# Fitting an antibody to a YheE family protein

The target, a YheE family protein from Bacillales, posed a problem of mixed chemistry. Its strands and loops set acidic and basic side chains among amides and aromatic rings, so a binder had to cover nonpolar surface without leaving buried polar groups unpartnered.

Target sequence: MFENFEIKPLFEDQVHERHQFELNFQGDTYQGVFHDGEINWFHPQPHKELEEEELQAVETEVHKLMGNHLEQ

Starting antibody Fv: VH: QVQLVQSGAEVKKPGASVKVSCKASGYTFTKAFMHWVRQAPGQGLEWMGYITHDGRNTNYHQNFKDRVTMTRDTSISTAYMELSRLRSDDTAVYYCARLGIPDEGTNGKNPWGQGTTVTVSS VL: DIVMSQSPSSLSASVGDRVTITCKSSQSLRYSDNSIILLAWYQQKPGKSPKLLIHWASERASGVPDRFSGSGSGTDFTLTISSLQPEDFATYYCQQSYDDPTFGQGTKLEIK

Here is the predicted structure of the unmutated complex.
Amino acid sequence: MFENFEIKPLFEDQVHERHQFELNFQGDTYQGVFHDGEINWFHPQPHKELEEEELQAVETEVHKLMGNHLEQ
Amino acid sequence: QVQLVQSGAEVKKPGASVKVSCKASGYTFTKAFMHWVRQAPGQGLEWMGYITHDGRNTNYHQNFKDRVTMTRDTSISTAYMELSRLRSDDTAVYYCARLGIPDEGTNGKNPWGQGTTVTVSS
Amino acid sequence: DIVMSQSPSSLSASVGDRVTITCKSSQSLRYSDNSIILLAWYQQKPGKSPKLLIHWASERASGVPDRFSGSGSGTDFTLTISSLQPEDFATYYCQQSYDDPTFGQGTKLEIK
């Protein structure tokens, strides 16, 4: 499961607001950007490392955590 | 100002090892992966691998996997790349670099070190 | 590895010319329909380290002049210099970060 989830804004411009995030899952570090309700993964790509069920669980949790963050 | 400052040029014989250092300043060292890229004379850029910000994970390109070791010392904001069993075709400029997305922490840039020339000759 | 193919390998142009450099990836760099495209362009002058010009296919890095622009999606990308200046002599590289980073072979730009 998630061990660490960090979020930071990439730009101060609210019109182009994008959120970089980082998480640890099963001992590996994954990074991405959340933009327009979409996850954009950086290398390494989770879909190349994880089985479909694990990938779905990770992406569901990211959507949940980002949803909670953006509502604040 | 974000800066990556690398150790000086090295001349090595085949079979030796080289360890290049990369000292970071002007941003939080513990928040970014460090990548290593090399460039042989007159050639393009070749990615060698990365080490995560906390030093717990590395990812090495298959061409270097059995000869390269990447480490970090967060207490002095320094990353290292060691390449062993050097061959003449390892002669290149070696760069440390941030290849992530530019943000305010990097002043909108992805900094590269100045490069370290490693010459491997008999 | 994702192979990045640049063309041309070299070109000569005059100050004021419009220059276009292309880069093709061996597979799509898109994660989804609205995804950020992890494609960058670098400028490298002799004896210097690469300098980031464009990231996410079309976003200029801080301090990069307006004459530099990037476009494309999927597998086909372009870097355009709208009015070539004397300081634009360099080799240009595209680079993907969707998978293990790889670079195009470079395009050397020379003044006539």

All structures, and all effects of mutations on binding, were computed rather than measured. H: and L: mark the antibody's heavy and light chains, each numbered sequentially, and unprefixed residues belong to the target. Each design was made from the template, meaning the best design so far.

## L:P101R

L:P101, in CDR-L3, had no assignable contacts, because the starting antibody could not be placed reliably on the target. The prediction was that arginine may render the binder less potent than the template. The placement stayed uncertain, leaving the loss unexplained, and proline was kept.

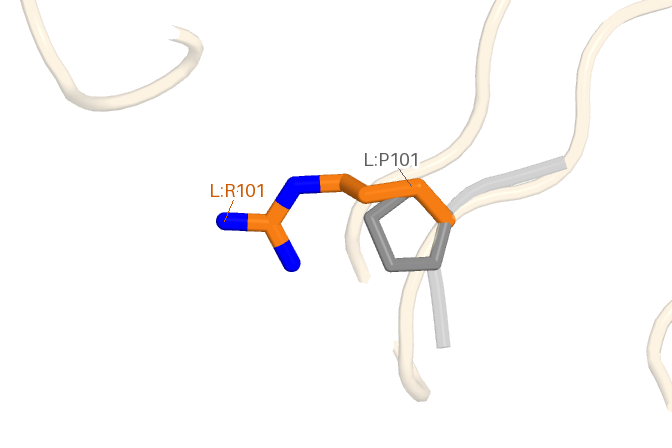
L:P101R, with the old binder laid onto the new pose, is shown with the old side chain gray and the new orange; target residues, blue elsewhere, were too distant to draw. These views use one predicted model apiece and draw its polar contacts as dashes; the description keeps to bonds found in a majority of the models.

## H:H53R + L:D99I

H:H53 in CDR-H2 and L:D99 in CDR-L3 likewise had no known partners. Carrying both mutations, the modelled complex appeared less stable than the template. No dependable structure emerged to implicate either, and both were dropped.

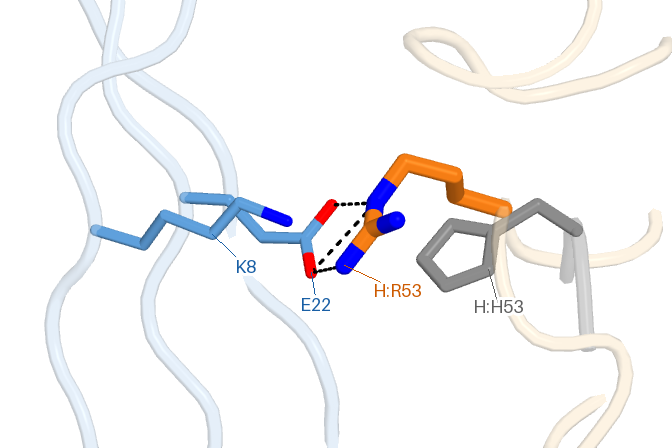
H:H53R is shown with target K8 and E22.

## H:H53Y + L:D99Q

The same positions received tyrosine and glutamine. The predicted outcome, against the template, was a loss. The binding geometry remained unresolved, and the original residues stayed.

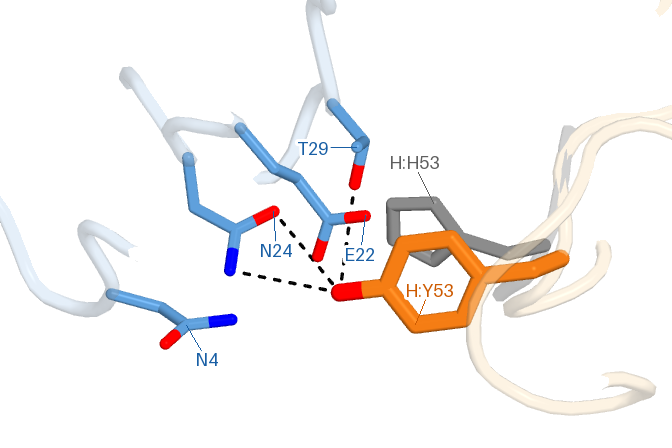
H:H53Y is shown with target N4, E22, N24 and T29, the old binder laid onto the new pose.

## L:Y98F + L:D100E

Here two CDR-L3 residues without established contacts were examined, one losing a hydroxyl and the other gaining a methylene. Computed binding was essentially unaffected. The antibody still lacked a credible pose, and neither mutation was kept.

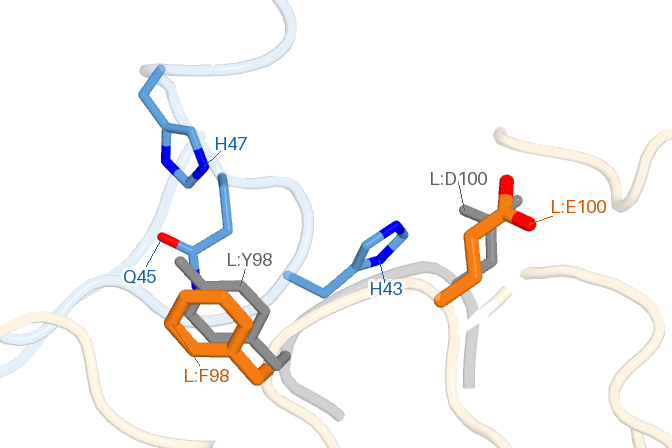
L:Y98F + L:D100E is shown with target H43, Q45 and H47.

## H:F33W

H:F33, in CDR-H1, had no defined partners. Modelling suggested that tryptophan may make the binder more potent than the template. The antibody now took a definite pose, with H:W33 hydrogen-bonding to E22 and lying against E22, T29, Q31 and P44. Indole offers a broader face than phenylalanine and adds an NH donor, which probably suited this partly polar patch. This design became the template.

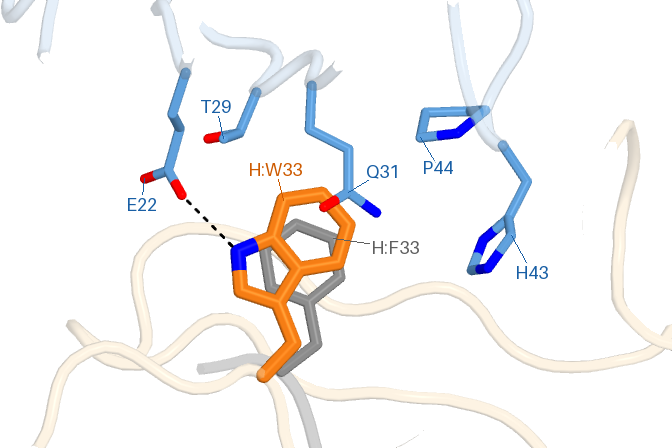
H:F33W is shown with target E22, T29, Q31, H43 and P44.

## H:Y50R

H:Y50, in CDR-H2, rested against H43. With arginine there, the predicted complex appeared less stable than the template. The pose became uncertain, perhaps because a long, charged side chain was hard to accommodate beside H43. The mutation was discarded.

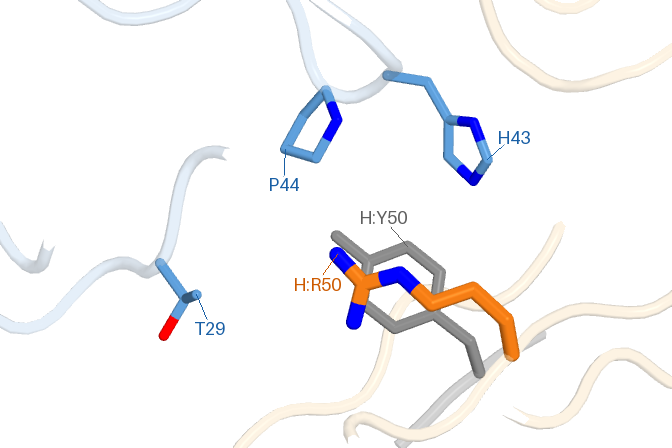
H:Y50R is shown with target T29, H43 and P44.

## H:W33Q + H:E104M

H:W33 bonded to E22 and covered the adjoining patch, while H:E104 in CDR-H3 made a backbone hydrogen bond with L10 and sat near the like-charged E12. The computed outcome of replacing both was a large loss relative to the template. No reliable pose survived. Losing the indole plausibly outweighed any relief of repulsion, although the effects were not separated. The template stood.

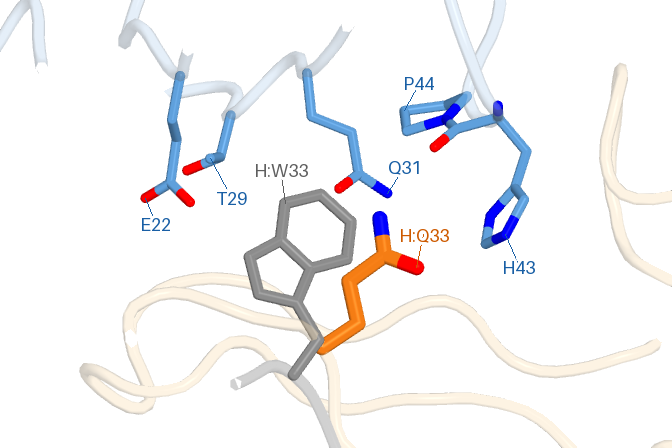
H:W33Q, laid onto the earlier design's pose, is shown with target E22, T29, Q31, H43 and P44.

## H:R56G + L:Y98F

H:R56 in CDR-H2 formed a salt bridge with E3 and touched N24. L:Y98 leaned on Q45, and its backbone bonded to H43 and Q45. Predicted binding was greatly diminished by the pair, which left no trustworthy pose and was dropped. Suspicion fell on the lost salt bridge and glycine's flexibility, but L:Y98F had been tolerated only in a poorly placed antibody and could not be cleared.

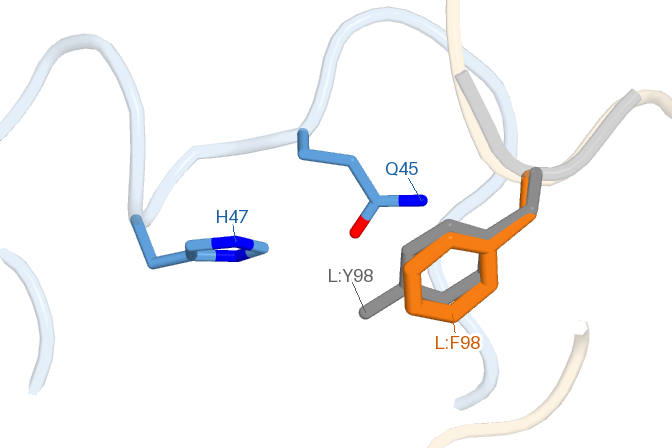
L:Y98F is shown with target Q45 and H47.

## H:G105D + L:L38F

H:G105 in CDR-H3 had no consistent target contact, and L:L38 in CDR-L1 touched F42. Together, the mutations were predicted to render the binder far more potent than the template. L:F38 spread across N40, W41 and F42, while H:D105 found no steady partner and L:I36 lost contact with H35. The ring's wider coverage was the likelier cause, though aspartate might have shaped its own loop. Both entered the template.

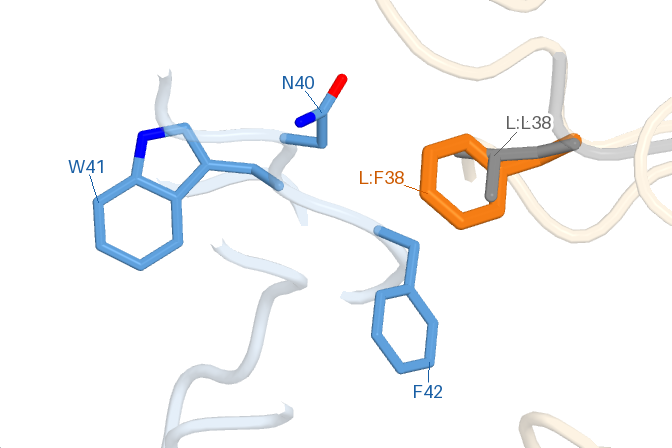
L:L38F is shown with target N40, W41 and F42.

## H:D103E

H:D103, in CDR-H3, formed a salt bridge with K8 and nestled against L10. Carrying glutamate, the modelled complex appeared far less stable than the template. The salt bridge persisted, but the L10 packing disappeared, as did H:E104's hydrogen bonds to the L10 and E12 backbone and L:W56's contact with V33. New contacts elsewhere with Q20 and F42 did not compensate. One extra methylene apparently displaced the loop, so aspartate stayed.

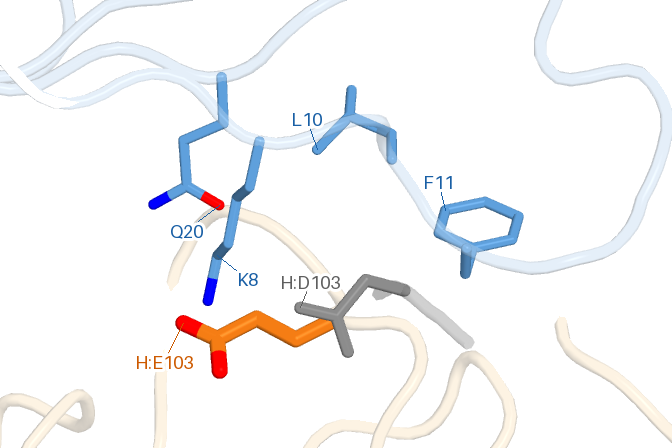
H:D103E is shown with target K8, L10, F11 and Q20.

## H:D103G + L:E59N

H:D103 paired with K8, and L:E59 in CDR-L2 paired with R18. The predicted result of neutralizing both was a large loss against the template. The pose became unreliable, probably because two salt bridges were gone, though their shares were unknown. Both acids were retained.

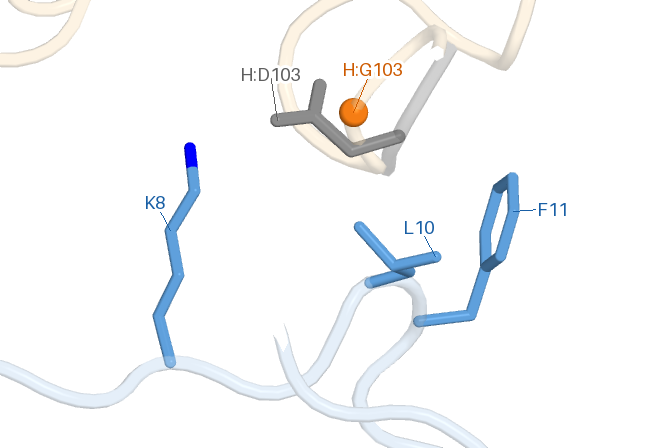
H:D103G, laid onto the earlier design's pose, is shown with target K8, L10 and F11.

## H:W33Q

Here glutamine alone replaced the tryptophan that contacted E22, T29, Q31 and P44. Computed binding was sharply diminished. Glutamine only grazed Q31 and H43, while H:T52 and H:N57 lost contacts around D28 and T29. A hydrogen-bond donor without the broad ring seemed insufficient, and tryptophan remained.

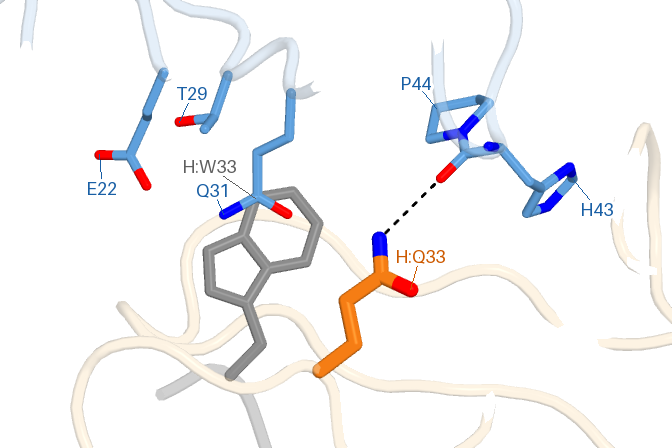
H:W33Q is shown with target E22, T29, Q31, H43 and P44.

## L:S97L

L:S97, in CDR-L3, bonded backbone to backbone with H43. Leucine was predicted to leave the binder about as potent as the template. It preserved that bond and added packing against F42 and H43, while L:W56 lost contact with V33. These changes may have cancelled, and serine was kept.

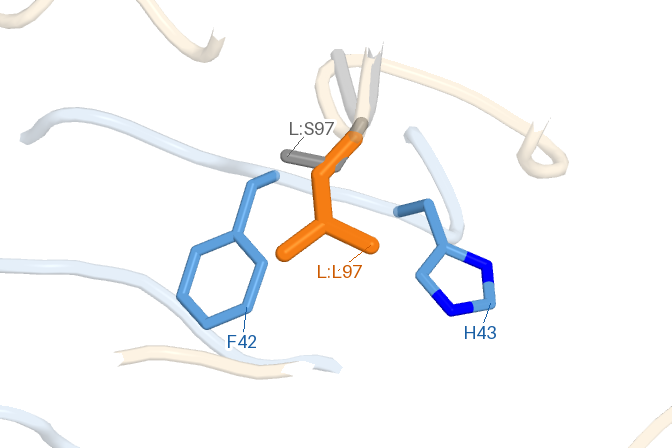
L:S97L is shown with target F42 and H43.

## L:D100K

L:D100 only brushed H43. With its charge reversed, the computed complex appeared less stable than the template. Lysine lay against H43 and bonded to it through the backbone, but L:Y31 traded packing on target E59 for H47. The contacts did not clearly explain the loss, and the mutation was dropped.

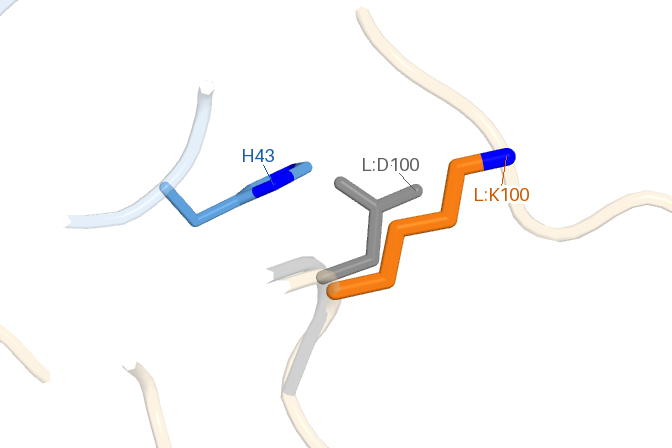
L:D100K is shown with target H43.

## H:Y50T + L:Y31R

H:Y50 touched H43, while L:Y31 in CDR-L1 lay against W41 and target E59, hydrogen-bonding to the latter. The predicted outcome, compared with the template, was a gain. L:R31 formed a salt bridge with E59 and bonded to the I39 backbone, whereas H:T50 scarcely reached H43. Elsewhere, L:S35 gained a bond to E38 and L:I36 regained H35, although H:N57 lost contacts with D28 and the T29 backbone. The new charge pair plausibly helped, but neither mutation was tested alone. Both were carried forward.

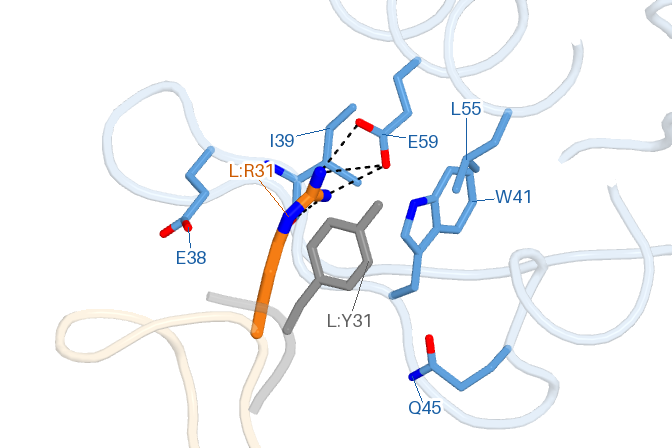
L:Y31R is shown with target E38, I39, W41, Q45, L55 and E59.

## H:W33Y + H:N107P

H:W33 still bonded to E22 and covered T29, Q31 and P44, while H:N107 in CDR-H3 had no lasting target contact. Modelled binding was greatly diminished by the pair. Tyrosine retained only Q31, and CDR-H2 rearranged its contacts. The phenol probably could not reproduce the indole's fit, though proline may also have strained CDR-H3. Neither was kept.

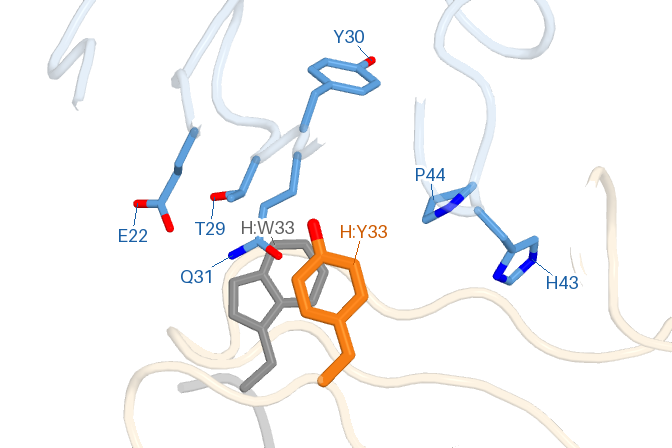
H:W33Y is shown with target E22, T29, Y30, Q31, H43 and P44.

## The resulting antibody

The best design overall carried H:F33W + H:Y50T + H:G105D + L:Y31R + L:L38F. It had a confidently modelled interface and was predicted to bind far better than the start.

Its sequence: VH: QVQLVQSGAEVKKPGASVKVSCKASGYTFTKAWMHWVRQAPGQGLEWMGTITHDGRNTNYHQNFKDRVTMTRDTSISTAYMELSRLRSDDTAVYYCARLGIPDEDTNGKNPWGQGTTVTVSS VL: DIVMSQSPSSLSASVGDRVTITCKSSQSLRRSDNSIIFLAWYQQKPGKSPKLLIHWASERASGVPDRFSGSGSGTDFTLTISSLQPEDFATYYCQQSYDDPTFGQGTKLEIK

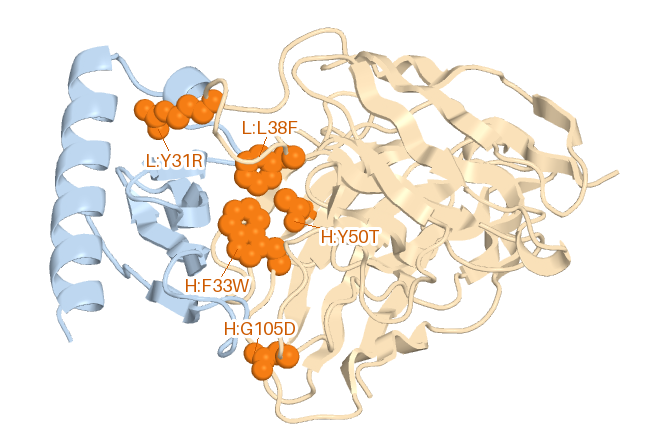
The whole complex is shown with the target pale blue, the binder pale orange and side chains differing from the start as orange spheres.

## What the target wanted from a binder

The predictions favored tryptophan at H:33, combining broad packing with a bond to E22, and a short acid at H:103, facing K8 and L10. On the evidence of paired mutations, they also favored an aromatic ring at L:38 against N40 and F42, and arginine at L:31 opposite target E59. Backbone bonds from H:E104 to L10 and from CDR-L3 to H43 supported the modelled interface, along with salt bridges from H:K31 to E6, L:E59 to R18 and L:D99 to K48.

The predictions disfavored smaller residues at H:33, a longer acid at H:103, positive charge at H:50 or L:100, and paired mutations that removed salt bridges. Fit seemed to matter as much as charge, and added contacts did not guarantee better predicted binding.